# Fitting a nanobody to an MmcQ-like protein

How do you grip a surface where greasy side chains sit right beside charged ones? On this MmcQ-like protein from Alistipes indistinctus, the site mixes leucines and methionines with acidic residues and an arginine. A binder has to cover the former without leaving the latter short of polar partners.

Target sequence: MDILELREYCLALPLAEETTPFDEMTLVYKVAGKMFLLTDMADFRWINVKCDPDRAVELRDRYAEVKEGYHMNKRHWNTVDMAGNLPEPLIREWILDSYRLVVNSLPRAKRETLLRLLEEDKT

Starting nanobody (VHH): QVQLQESGGGLVQPGGSLRLSCAASGFTSRILGERWYRQAPGEEREFVAFIIVRNGNTNYADSVKGRFTISRDNGKNTLYLQMNSLKPEDTAVYFCVALILRGKDSWGQGTQVTVSS

The two are predicted to dock like this:
């Protein structure tokens, strides 16, 4: 998966925003002001995604490409090596899981609106 | 909308040099960075080089490090690729791509580079 494909996927998620809040090199994807993915746009070798804490440990044990969150809360974030041999559909699944975790943490009205929009995009 | 136009491709001997240009026009203020890609017939698209507009930081594919230099004239909104010590394996169509903040990526039409004796 190239950064162009990642950007297309993230920006297609309902009300996702692309920002550069930390520096000129870090792309941050947010929904409702909360981060769900971070990456380096210059040397696209990793992404940070939010993950359920128990699932995060399980994924790190199963996949060599999955490490503790780099400069993020290690309980809730994994770093995924984009230069490894992970199947692209699996990476897309983990990005969507991160988006859903953020959406599920929102107040009910926003959560229900965004989940409805996500279902409409899926047809 | 951002439009990109490549130029500077051509036929060159092994060991030769070429300079590619990519002129950007339209709403260029939202360009985060620009990349060069190349694609040979029947091959997948390959990353070549990247530059960040705001700080000029660069990154290169290992296959071109030390031979190719990416640069940008921000005043002209023009991206360059200086290609030195060219090899037959560098033969491809070269594309410039602009990464646009909160937008779809913008692609040029491509310029052919052929390295042959």

All structures and binding effects here are computed, not measured, and could be mistaken. Numbering runs sequentially along each chain, without an antibody scheme. Mutations are always in the nanobody, and each variant is compared with its parent, the best design so far.

## Side chains of CDR2 and CDR3

I52 in CDR2 rests against target M25 and A42. How does I52L compare with the parent?

Prediction: It falls short, and no reliable pose emerges. Leucine is just as greasy but branches farther from the backbone, so shape may matter here.

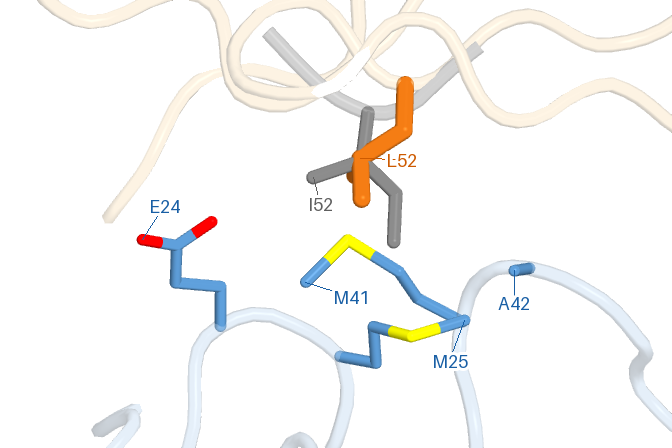
I52L near target M25 and A42, with the old side chain gray, the new one orange and target residues blue. The close-ups each come from a single predicted structure, whose polar contacts are dashed; the text follows the consensus of the predictions, so the two can differ.

L99 in CDR3 lies against L4 and R7 of the target's first helix. What does L99R do to binding?

Prediction: It impairs binding severely. The model cannot place this variant confidently, plausibly because a hydrophobic contact gives way to a positive charge beside target R7.

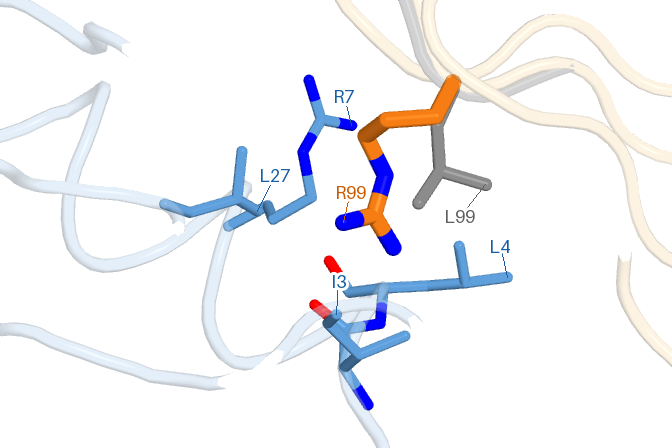
L99R overlaid on the parent's pose, near target L4 and R7.

N59 in CDR2 hydrogen-bonds to target D43 and the backbone of A42, while L101 in CDR3 touches target E18. Does N59H/L101Y gain or lose affinity?

Prediction: It loses a great deal, and its pose is uncertain. Both mutations add rings, and either could be responsible.

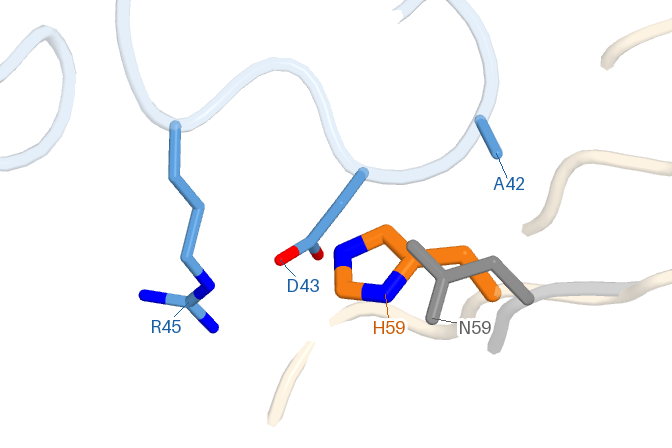
N59H near target A42 and D43.

## The target's M41 loop and first helix

L32 in CDR1 contacts target M41. Would L32F be a gain or a loss?

Prediction: A large loss, with no dependable pose. A rigid ring may be too bulky for the space leucine fills.

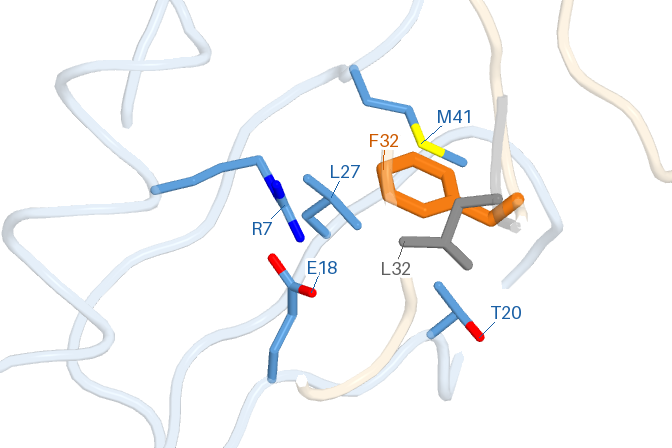
L32F overlaid on the parent's pose, near target L27 and M41.

F50 in CDR2 covers target M41 and A42. Is F50L worth synthesizing for tighter binding?

Prediction: No, it probably binds far worse. No convincing complex forms, perhaps because this parent relies on the ring's broad contact.

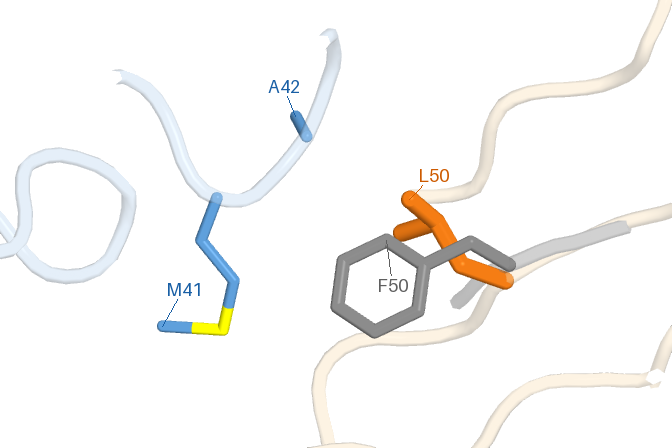
F50L near target M41 and A42.

Back at L99, which meets target L4 and R7, is binding impaired by L99P?

Prediction: Yes, badly, and the pose is unresolved. Proline shortens the side chain and constrains the backbone, which could disturb CDR3's fit against the helix.

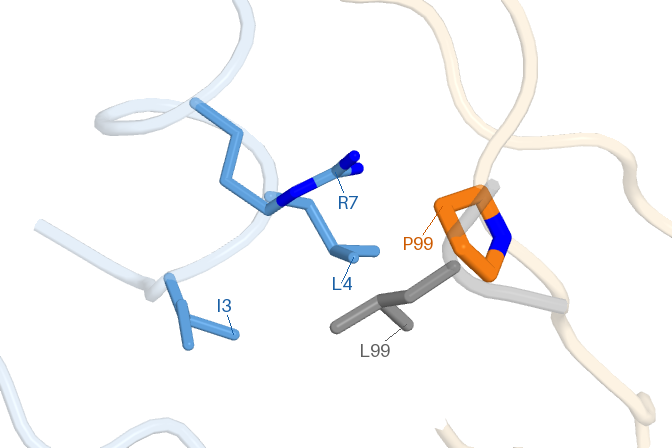
L99P overlaid on the parent's pose, near target L4 and R7.

L32 touches target M41, and L101 touches target E18. How does L32W/L101K measure up to the parent?

Prediction: It falls far short, without a trustworthy pose. Tryptophan fits the suspicion that position 32 has little room, though the lysine's effect cannot be separated.

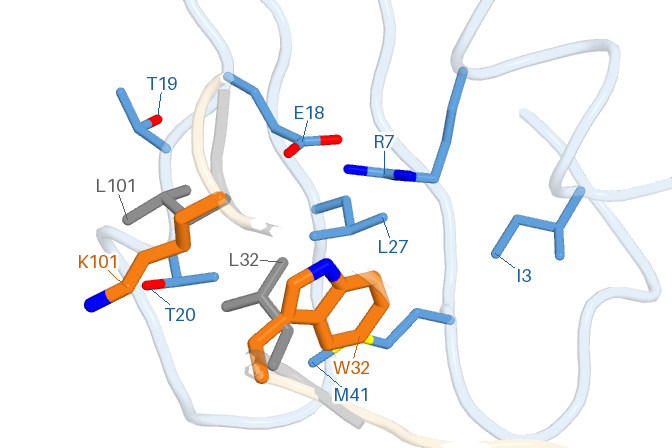
L32W/L101K overlaid on the parent's pose, near target E18 and M41.

F50 sits on target M41 and A42, while I100 in CDR3 hydrogen-bonds through its backbone to target R7. What does F50A/I100L do?

Prediction: It weakens binding sharply and leaves the docking uncertain. Alanine removes most of a hydrophobic side chain, but I100L may contribute too.

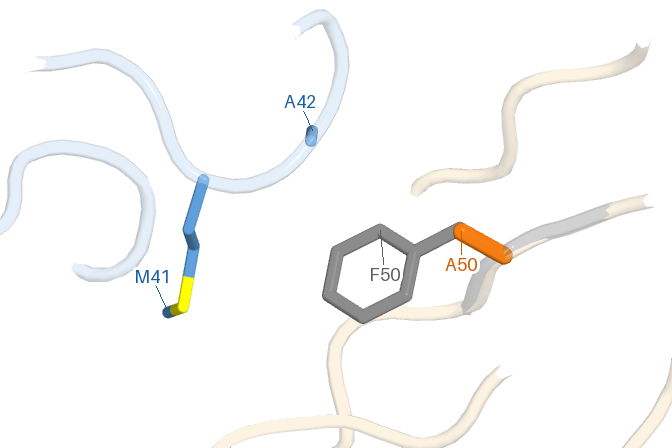
F50A overlaid on the parent's pose, near target M41 and A42.

N55 in CDR2 only grazes target E24 and M25, whereas N59 bonds to target A42 and D43. Does affinity rise or fall with N55K/N59Y?

Prediction: It falls steeply, with no reliable pose. Replacing the better-connected N59 is the likelier cause, though this pair cannot prove it.

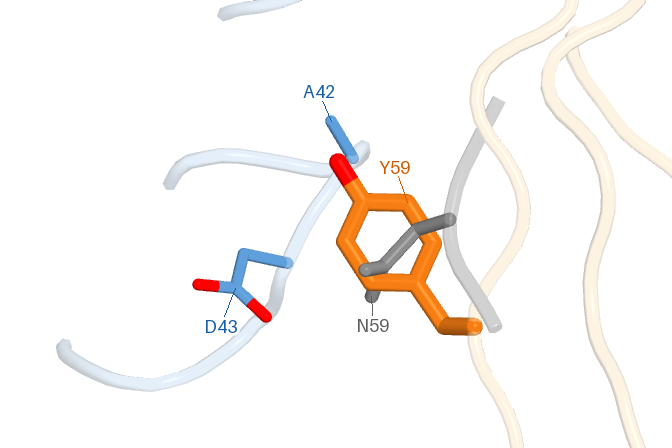
N59Y near target A42 and D43.

V97, at the base of CDR3, contacts target L4. Is V97R a gain or a loss?

Prediction: A heavy loss, and the variant cannot be placed with confidence. A long, charged side chain probably suits this leucine contact poorly.

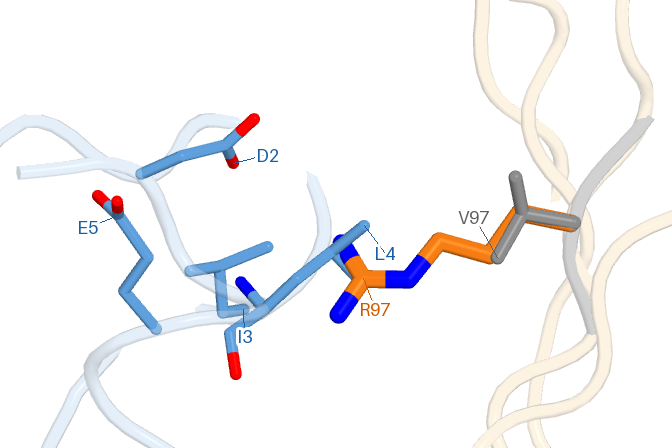
V97R overlaid on the parent's pose, near target D2 and L4.

Returning to I52, against target M25 and A42, is I52N worth making?

Prediction: No, it probably binds worse. N52 hydrogen-bonds to the backbone of target E24, and other contacts shift, but this apparently does not repay the lost packing. Taken with I52L, it suggests that both isoleucine's shape and its hydrophobicity count.

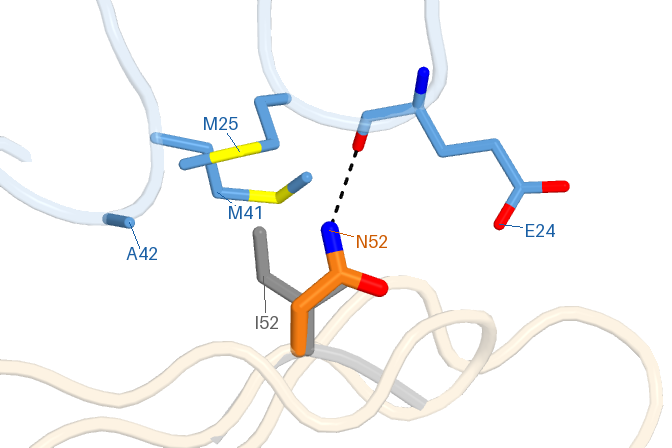
I52N near target E24, M25 and A42.

## Around target R7, D2 and M41

D105 in CDR3 forms a salt bridge with target R7. Does D105S impair binding?

Prediction: Not at all; binding improves, and this variant becomes the parent. S105 hydrogen-bonds to the same arginine. A small neutral partner may cost less to strip of water than aspartate does.

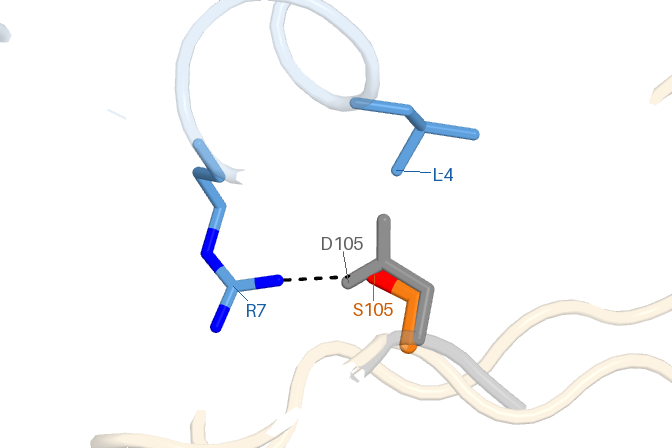
D105S near target L4 and R7.

In this parent, R35 of CDR1 forms a salt bridge with target D2 and leans on target I3. How does R35K compare?

Prediction: It falls well short, with no dependable pose. The charge is retained, so arginine's reach or its flat, hydrogen-bonding tip probably matters.

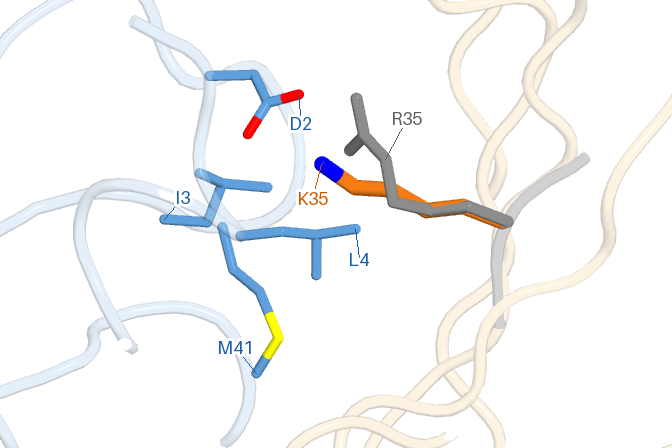
R35K near target D2, I3 and M41.

F50 still covers target M41 and A42. What does F50L do now that S105 is present?

Prediction: It impairs binding greatly. L50 keeps only target A42, and the nanobody's I52 picks up M41. The nanobody's R35 leaves target D2 and I3 for the M41 backbone, while Y37 stops packing on D2. The smaller side chain seems to shift contacts well beyond its own position.

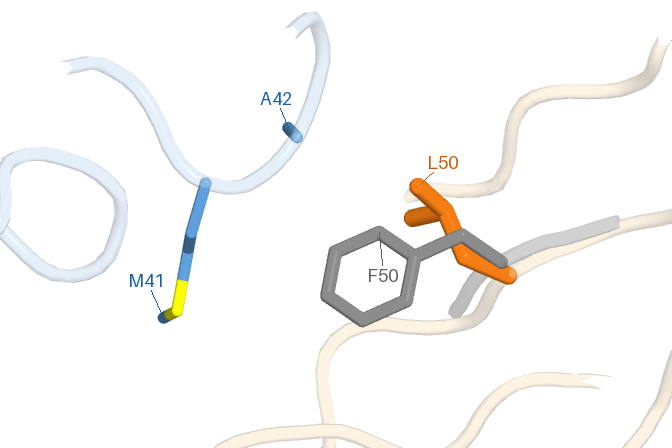
F50L beside target M41 and A42.

## The target's E18 strand and acidic loops

R102 in CDR3 lies against target E18 and hydrogen-bonds to it through its own backbone. Does R102N gain or lose affinity?

Prediction: It gains, and is carried forward alongside D105S. N102 keeps both contacts and adds a hydrogen bond to the E18 backbone. A short polar residue may fit this strand better than a long cation, despite the glutamate's charge.

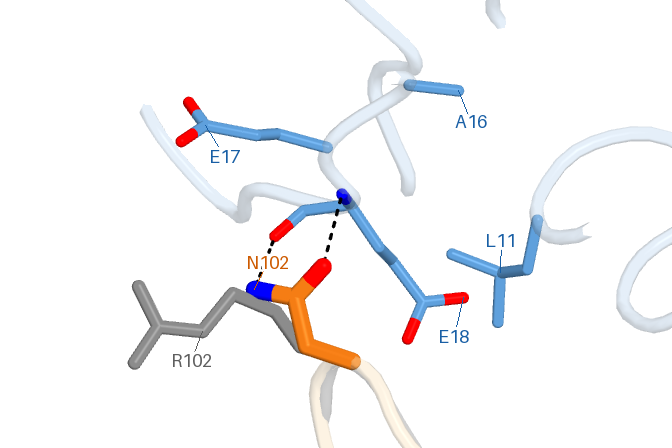
R102N near target E17 and E18.

N59 now hydrogen-bonds to the backbone of target A42. Would N59D be a gain or a loss?

Prediction: A large loss. The bond disappears and D59 sits close to target D43, where like charges probably repel. The nanobody's R35 and Y37 also lose their bonds to target D2.

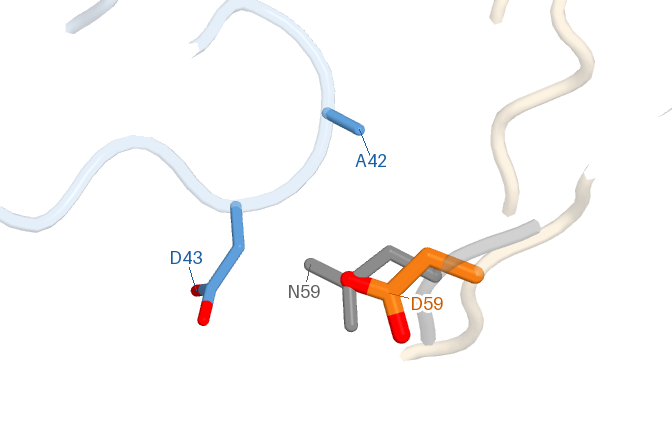
N59D near target A42 and D43.

F50 contacts target M41 and A42, and R54 in CDR2 rests on target E24. Is F50L/R54K worth synthesizing?

Prediction: Yes, it likely binds more tightly, and it becomes the parent. L50 touches target A42, and K54 stays on target E24. The nanobody's R35 again moves to the M41 backbone and Y37 loses its D2 bond, but now framework R45 forms a salt bridge with target D2.

That bridge may compensate, although the contacts do not settle it. F50L alone fared poorly in parents lacking N102, and R54K is never tested alone, so neither mutation can take the credit.

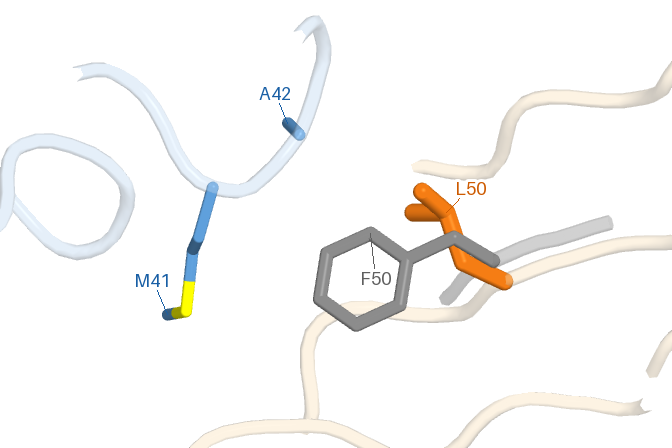
F50L with target M41 and A42.

R35 bonds to the backbone of target M41, while N102 touches target E17 and E18 and hydrogen-bonds to the latter. Is binding impaired by R35Y/N102D?

Prediction: Yes, so the parent stays. Y35 trades its hydrogen bond for contact with target I3, and the nanobody's L99 loses target L4. D102 keeps the asparagine's contacts but brings negative charge beside two glutamates. Either mutation could be at fault.

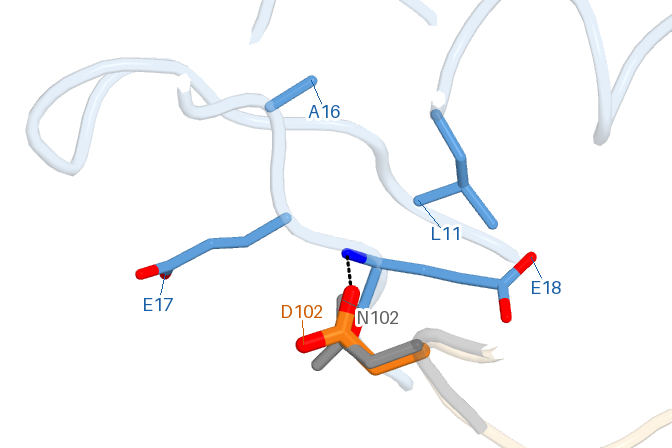
N102D near target E17 and E18.

## The whole interface

The best design carries F50L/R54K/R102N/D105S. It is predicted to bind far better than the starting nanobody, with a confidently modelled interface.

Final sequence: QVQLQESGGGLVQPGGSLRLSCAASGFTSRILGERWYRQAPGEEREFVALIIVKNGNTNYADSVKGRFTISRDNGKNTLYLQMNSLKPEDTAVYFCVALILNGKSSWGQGTQVTVSS

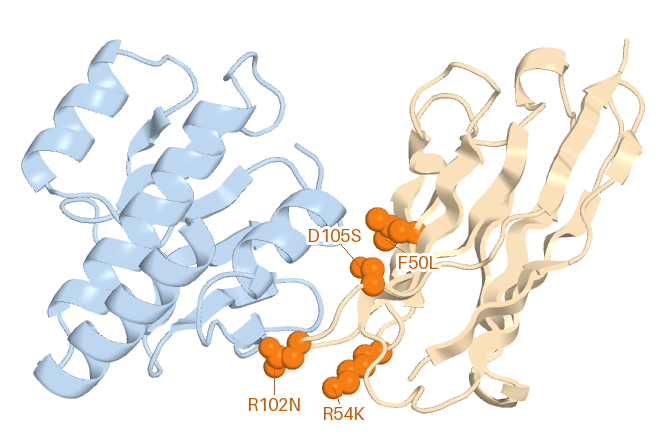
The final complex, with the target pale blue, the nanobody pale orange and mutated side chains as orange spheres.

The predictions favor well-fitted hydrophobic side chains against target L4, M41 and A42: the nanobody's L32, I52 and L99, with Y37 and W107 also covering L4. Leucine at position 50 is favored only in the design that also has K54 and N102.

They also favor small, neutral hydrogen-bonding residues: S105 for target R7, N102 for target E18 and N59 for the backbone of target A42. CDR3's backbone supplies further bonds to R7 and E18. Arginine is preferred at position 35, where it bonds to the M41 backbone, while the nanobody's R45 pairs with target D2.

The modelled results argue against aromatic bulk at position 32, arginine at 97 or 99, proline at 99 and an acid facing target D43. Even conservative swaps such as I52L and R35K are predicted to cost binding, so shape deserves as much attention here as charge.